Scientist: The surface the binder is meant to cover is a helix, with the loop and strand that follow it, on a lactate/malate dehydrogenase C-terminal domain-containing protein from Cyanophyceae.

The target sequence is: MKVAPQVTALQAQAAANVFLSDILGDRFTADQAKISATNDVWEVPVILTYPLIGSVGQVGEILVSKTSEVVVSHTPIEEMKQSGQSLYEAHRDEIQAAFS

The starting design, a 94-residue helical minibinder, is: SEEFIKKLVNSLSKREKRHLKKFARDILNDMSPEFFKASAKALSRVLSGEEKEKLLERLKKKFEEVERKGGKEAEKAKEEIREILEEVLEELRQ

Co-folded model of the target and the binder:
Amino acid sequence: MKVAPQVTALQAQAAANVFLSDILGDRFTADQAKISATNDVWEVPVILTYPLIGSVGQVGEILVSKTSEVVVSHTPIEEMKQSGQSLYEAHRDEIQAAFS
Amino acid sequence: SEEFIKKLVNSLSKREKRHLKKFARDILNDMSPEFFKASAKALSRVLSGEEKEKLLERLKKKFEEVERKGGKEAEKAKEEIREILEEVLEELRQ
Repeated sequence: MKVAPQVTALQAQAAANVFLSDILGDRFTADQAKISATNDVWEVPVILTYPLIGSVGQVGEILVSKTSEVVVSHTPIEEMKQSGQSLYEAHRDEIQAAFS
Repeated sequence: SEEFIKKLVNSLSKREKRHLKKFARDILNDMSPEFFKASAKALSRVLSGEEKEKLLERLKKKFEEVERKGGKEAEKAKEEIREILEEVLEELRQ
């Protein structure tokens, strides 16, 4: 009987990025997955990034199962959008200068 | 060499283009071979087709050079990966 391999941190990050591609804009990206206290999920931070700037801040997280590579919960989508807008406004001049 | 990238992009739906765009940006942000392998696997769940496989195989060969070589040779292979991914992003900017 084969035992299915556990989901790695990098696989969890990649799964979170696919989820983000479907739900949010391409400025939202997964950061490095973290070990959870329960050890049955990866905690994947969601950050707002711009290519010439890098991260401007975290807007939420995505939990990915260590056994199925499935997103099992996440910060509410509207909350992440609102946090992203707030971060954009706080860094607006820097972002606009980098993109002009 | 750019011909298969243009063919790939022209064959994708709007949703598929979003996935390819994010894939390219994610790899540019973290150019490790292991992250590429995980990301390529995830991409293959939402994209299919011969041109996508050609892109992934070319990138895979360059990432194998990154793993096998060190120093300046590994950095040269990473720059070649960057060039491929920037070309994908440029084509997506239509």

Colleague: All the structures and binding effects we discuss are computed, not measured. Each design is made from the best so far, the incumbent, and compared with it.

Scientist: The first design combines R25P in the binder's helix 2 with A38L in helix 3. What happens?

Colleague: Predicted affinity falls. Neither this design nor the start can be placed reliably on the target, so contacts offer no explanation. Proline tends to break helices, but either edit could be responsible.

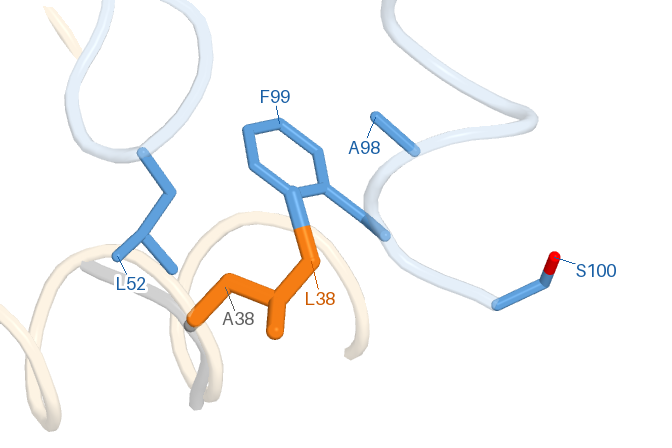
A38L is shown near target L52, A98, F99 and S100, with the old binder laid onto the new pose, the old side chain gray, the new one orange and target residues blue. Only one of the repeated predictions is pictured each time, with dashes for its possible hydrogen bonds; the text follows the consensus of the predictions, so the two can differ.

Scientist: What about R25N alone?

Colleague: The predicted effect is neutral, so the start remains the incumbent. Replacing arginine with a shorter, uncharged amide leaves the binding arrangement uncertain.

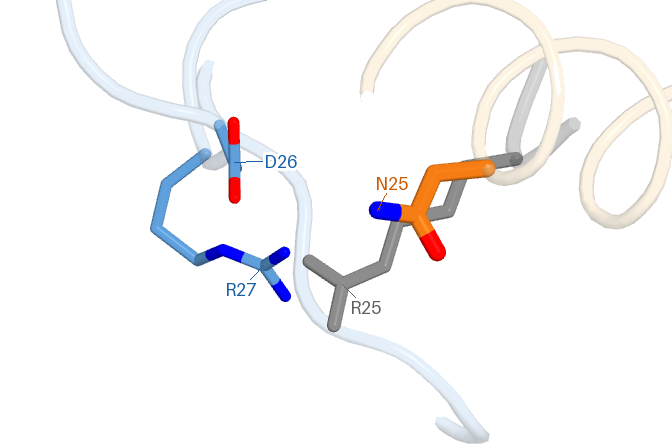
R25N is shown with target D26 and R27.

Scientist: And H19R in helix 2, with R45V in helix 3?

Colleague: The pair is disfavored by the calculation. One helix gains an arginine and the other loses one, but there is no dependable interface to interpret.

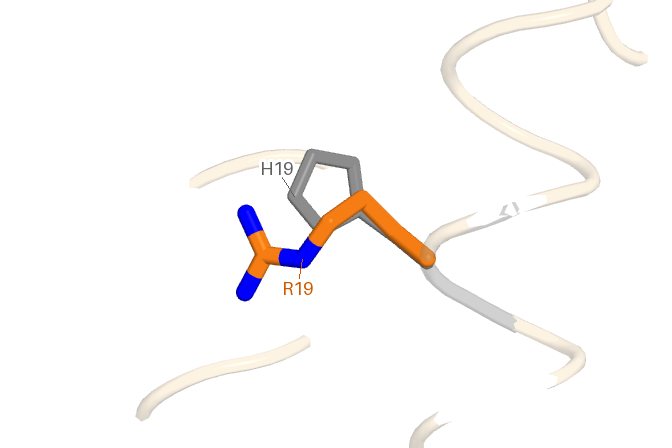
H19R is shown with the old binder laid onto the new pose and no target residue close enough to draw.

Scientist: How does R18Y, in helix 2, fare?

Colleague: It is inferior by the score. An aromatic ring replaces a positive charge. That charge may be useful, though the placement is unresolved both before and after.

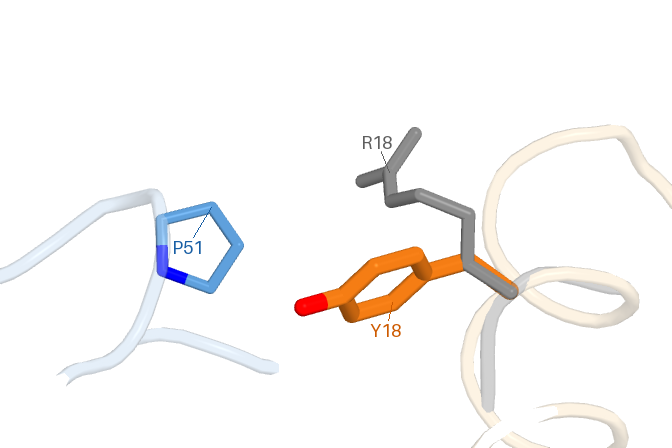
R18Y appears near target P51, with the old binder laid onto the new pose.

Scientist: What does R25K do?

Colleague: Predicted affinity is about unchanged. Lysine keeps the charge that asparagine removes, yet neither settles the binder's position, so R25 stays.

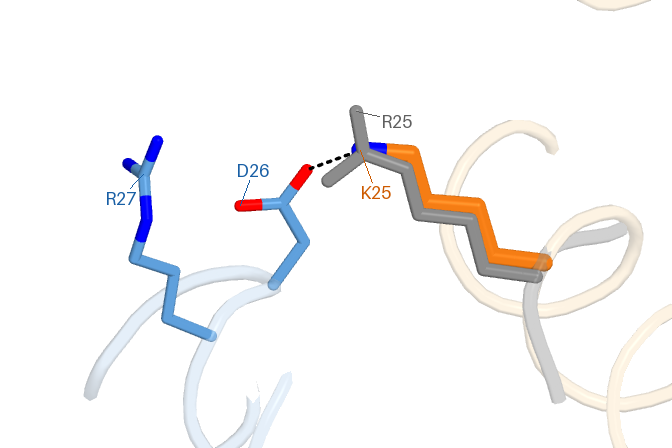
R25K is shown with target D26 and R27.

Scientist: And R45K together with R93E, in helix 5?

Colleague: They leave the design level by the score. After a conservative swap and a charge reversal near the chain's end, the docking is still unclear, and neither edit is kept.

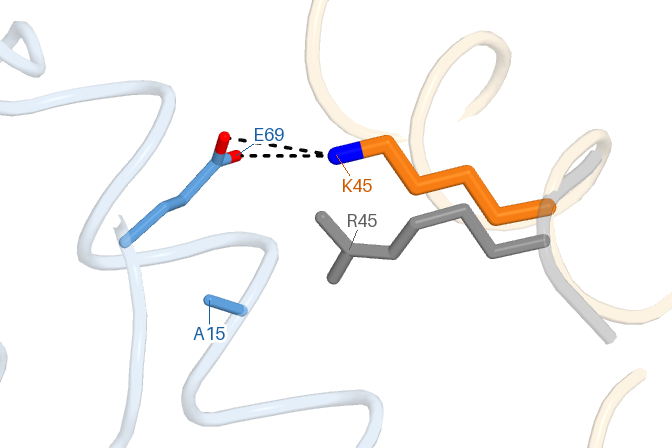
R45K is shown with target A15 and E69.

Scientist: What comes of K22L, in helix 2?

Colleague: Predicted affinity rises, and this design becomes the incumbent. The binder now has a well-defined position, with its L22 resting against target S21 and D26, where the target helix gives way to the loop. Leucine may supply a compact packing surface, although without a reliable starting arrangement we cannot say what the lysine does there.

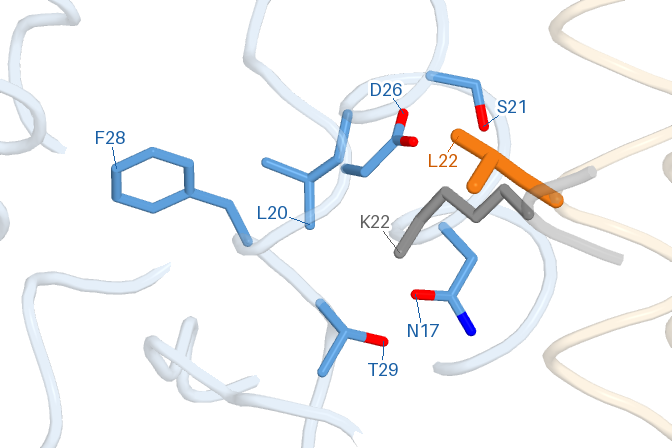
K22L is shown among target N17, L20, S21, D26, F28 and T29.

Scientist: With L22 in place, what about R15K in the same helix?

Colleague: It is computed to be unfavorable. Binder R15 forms a salt bridge with target D22, whereas the lysine variant has no reliable placement. Both are positive, which suggests that arginine's reach or its broad hydrogen-bonding tip matters too.

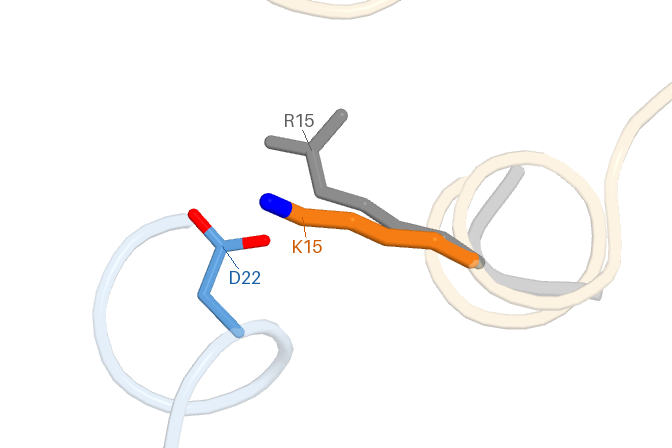
R15K is shown beside target D22.

Scientist: And K21Y, further along helix 2?

Colleague: Predicted affinity falls sharply. Binder K21 makes a salt bridge with target D26, and with tyrosine the complex becomes uncertain. A neutral ring probably cannot replace that pairing with the loop's negative charge.

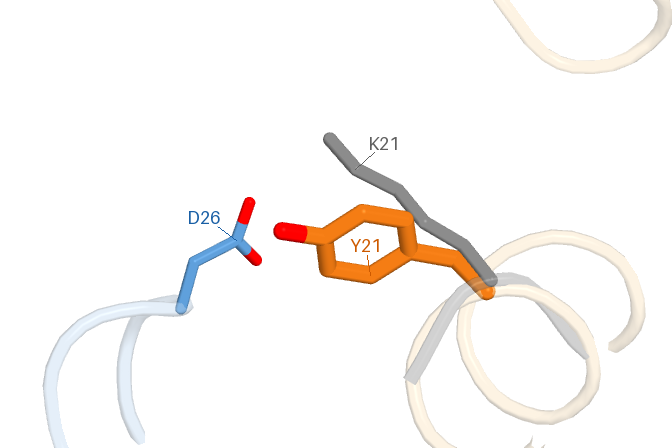
K21Y appears beside target D26, with the variant laid onto the earlier design's pose.

Scientist: How do S39E and R45P, both in helix 3, turn out?

Colleague: The predicted effect is strongly negative. In the incumbent, S39 grazes target A14 and R45 hydrogen-bonds to the backbone of target E69. The variant has no settled position. Proline may distort the helix, and glutamate may put a charge against a nonpolar spot, but the two effects cannot be separated.

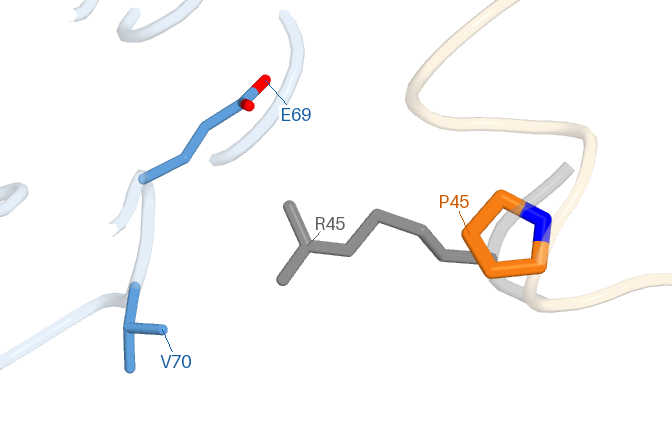
R45P appears near target E69 and V70, with the variant laid onto the earlier design's pose.

Scientist: What happens with L22E?

Colleague: It is heavily disfavored by the calculation. Leucine's fit against target S21 and D26 gives way to an unresolved interface. Repulsion is a plausible cause, since glutamate would bring a negative charge close to that aspartate.

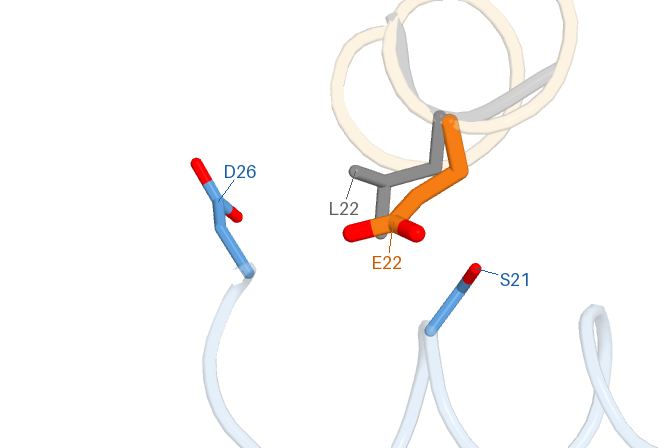
L22E appears with target S21 and D26, with the variant laid onto the earlier design's pose.

Scientist: And S39T, paired with A77L in helix 5?

Colleague: That design is inferior by the score. Binder S39 only brushes target A14, A77 has no consistent target partner, and the edited binder's placement is doubtful. Threonine branches near the backbone and may sit awkwardly in a helix, but the leucine could equally disturb the binder's own packing.

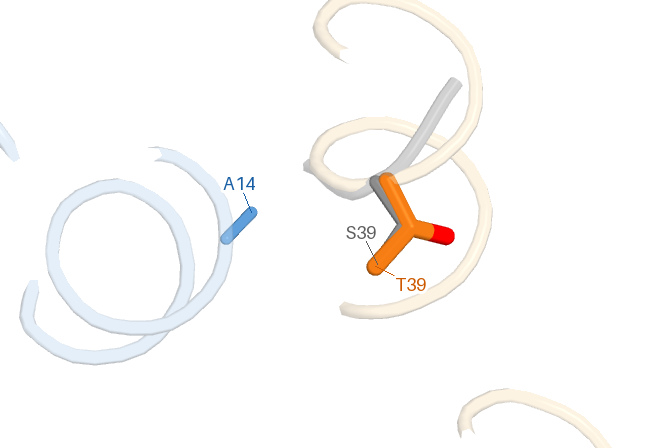
S39T is shown beside target A14.

Scientist: What does L43Y, in helix 3, do?

Colleague: Predicted affinity rises greatly, and Y43 joins L22 in the incumbent. Binder L43 hardly reaches target V18, while tyrosine lies against both V18 and S21. The larger ring probably fills space along the target helix that leucine leaves open. Binder H19 also rearranges: it gives up its contact with target V18, moves its hydrogen bond from target D22 to S21, and rests against D22.

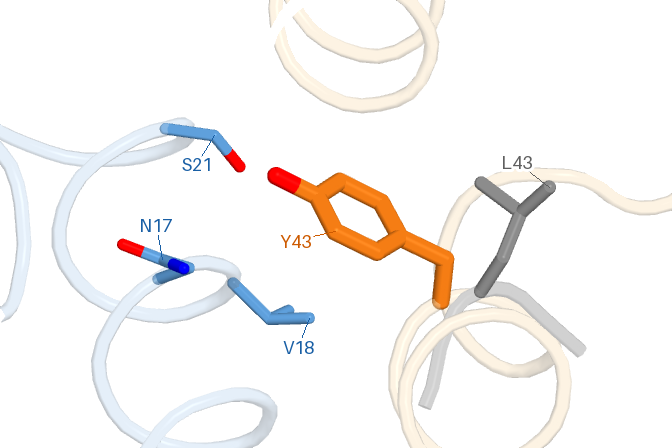
L43Y is shown with target N17, V18 and S21.

Scientist: How does H19R behave alone on this incumbent?

Colleague: It is computed to be about neutral, so H19 stays. Histidine hydrogen-bonds to target S21 and nestles against S21 and D22, whereas arginine forms a salt bridge with D22. The exchange appears roughly even.

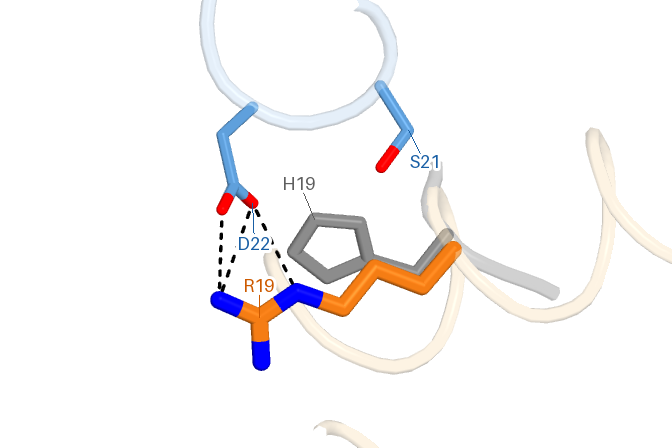
H19R is shown with target S21 and D22.

Scientist: And A38I, in helix 3?

Colleague: The predicted effect is large and negative. Binder A38 sits against target L10 and Q11, and with isoleucine no trustworthy arrangement emerges. The branched side chain may be hard to accommodate as this particular incumbent sits.

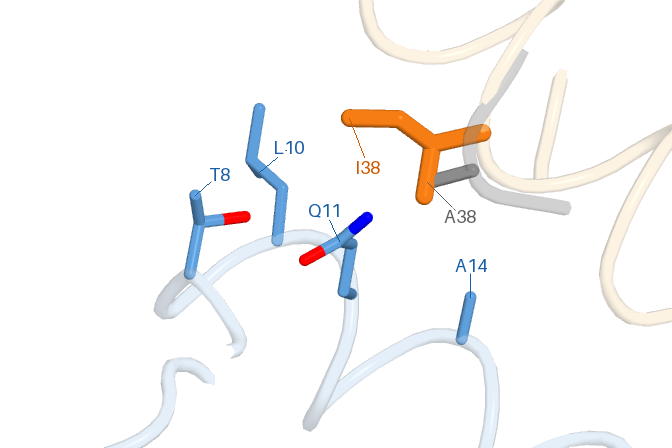
A38I is shown with target T8, L10, Q11 and A14.

Scientist: What about F36R in the same helix?

Colleague: It is far inferior by the score. Neither side chain makes a lasting contact with the target, so the interface doesn't explain it. Phenylalanine may support the binder's own core, where a charge would be costly.

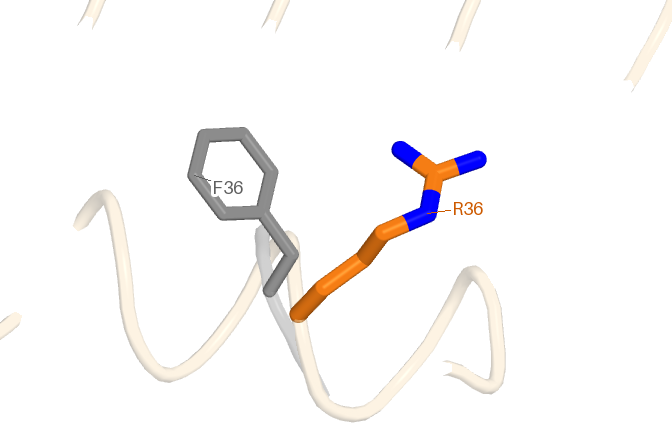
F36R is shown with no target residue close enough to draw.

Scientist: And next door, F35D?

Colleague: It is computed to be highly unfavorable. Binder F35 lies against target L10 and Q13, while the aspartate variant cannot be placed with confidence. A short, charged side chain is probably a poor cover for the nonpolar leucine.

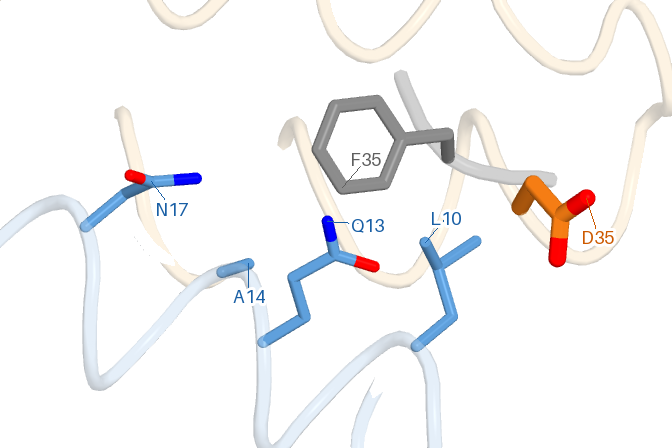
F35D is shown with target L10, Q13, A14 and N17.

Scientist: What comes of L22K together with S39Q?

Colleague: The pair is favored by the calculation, and both edits enter the incumbent. Like leucine, binder K22 contacts target S21 and D26, but it also lies along N17 and L20 and hydrogen-bonds to N17, T29 and the backbone of F28. Where serine only skims target A14, binder Q39 packs against it and hydrogen-bonds to target N17.

Elsewhere, binder R18 trades a hydrogen bond to the backbone of target S21 for a salt bridge with D22, and binder R25 gains packing and a salt bridge with target D26. Binder A38 loses touch with target Q11, and binder K41 loses its salt bridge with target E69.

This restores the starting lysine, whose earlier replacement is favorable. Perhaps lysine can use its polar partners only once Y43, Q39 or both steady the interface, but neither edit can take the credit alone.

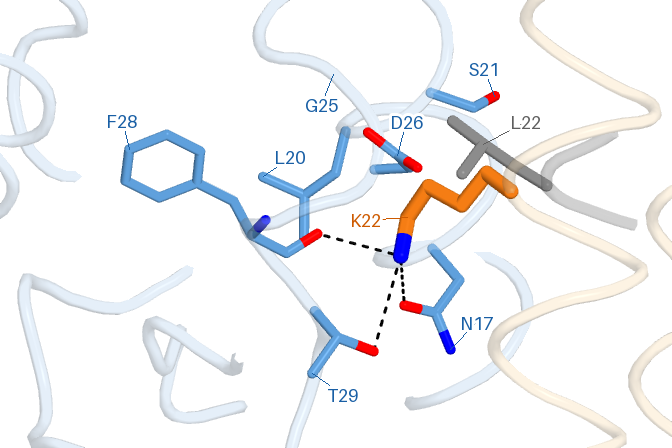
L22K is shown among target N17, L20, S21, G25, D26, F28 and T29.

Scientist: From there, how does A38I fare with E51L, in helix 4?

Colleague: Predicted affinity holds about steady, and neither edit is kept. Binder A38 touches target L10, and I38 reaches Q11 as well, while position 51 has no steady target contact either way. Binder D26 gains a contact with target N17, but binder K22 stops packing against target N17 and L20, and binder F35 against target Q13. These changes may cancel. Isoleucine's earlier penalty thus seems to depend on the surrounding sequence.

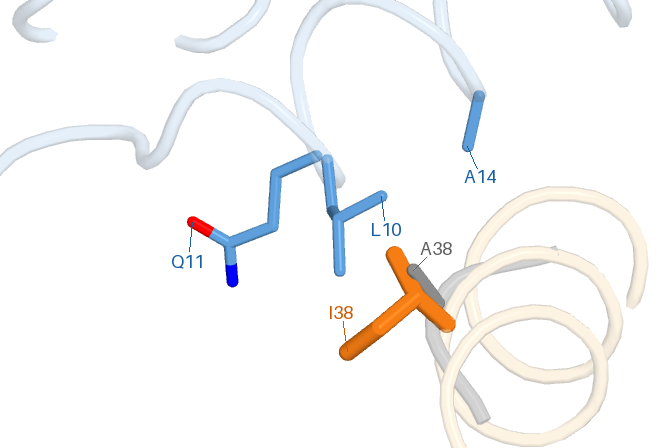
A38I is shown with target L10, Q11 and A14.

Scientist: Which design is best overall?

Colleague: The one carrying S39Q and L43Y, with position 22 back at lysine. Its predicted affinity is far above the start's, and its interface is modelled with confidence.

Its sequence is: SEEFIKKLVNSLSKREKRHLKKFARDILNDMSPEFFKAQAKAYSRVLSGEEKEKLLERLKKKFEEVERKGGKEAEKAKEEIREILEEVLEELRQ

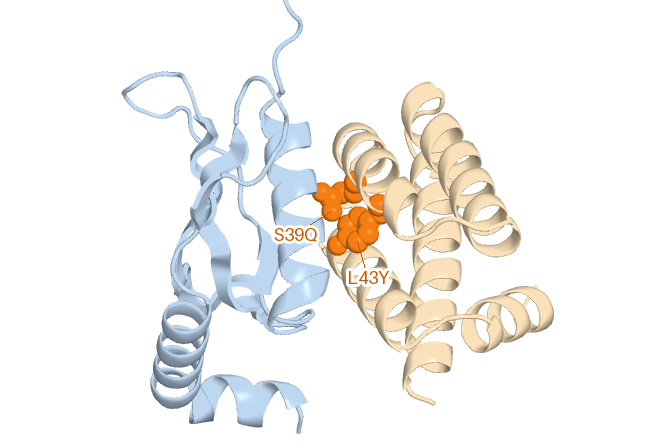
The whole final complex is shown with the target pale blue, the binder pale orange and the changed side chains, Q39 and Y43, as orange spheres.

Scientist: So what does this target want from a binder?

Colleague: The predictions favor two helices with different chemistry. Binder helix 2 brings long, positive side chains to the acidic patch: R15 and R18 pair with target D22, and K21 and R25 with target D26, though R25 also lies near the like-charged target R27. Position 19 accepts histidine or arginine. Position 22 needs to pack against target S21 and D26, with leucine or lysine depending on context, and both K22 and the binder's own D26 hydrogen-bond to target T29.

Binder helix 3 covers the less polar stretch of the target helix. Tyrosine at 43 gives the clearest single gain, and in the final model it covers target N17, V18 and S21 and hydrogen-bonds to the N17 backbone. Around it, binder F35 meets target Q13, A38 meets target L10, Q39 and A42 meet target A14, and V46 meets target V18, with Q39 also offering its amide to target N17.

The predictions argue against acids at binder positions 22 and 35, lysine at 15, tyrosine at 18 or 21, and arginine at 36, even though that position makes no steady target contact. Prolines in the helices are suspect, though seen only in paired edits, and extra bulk at 38 brings no predicted gain in any design that has it.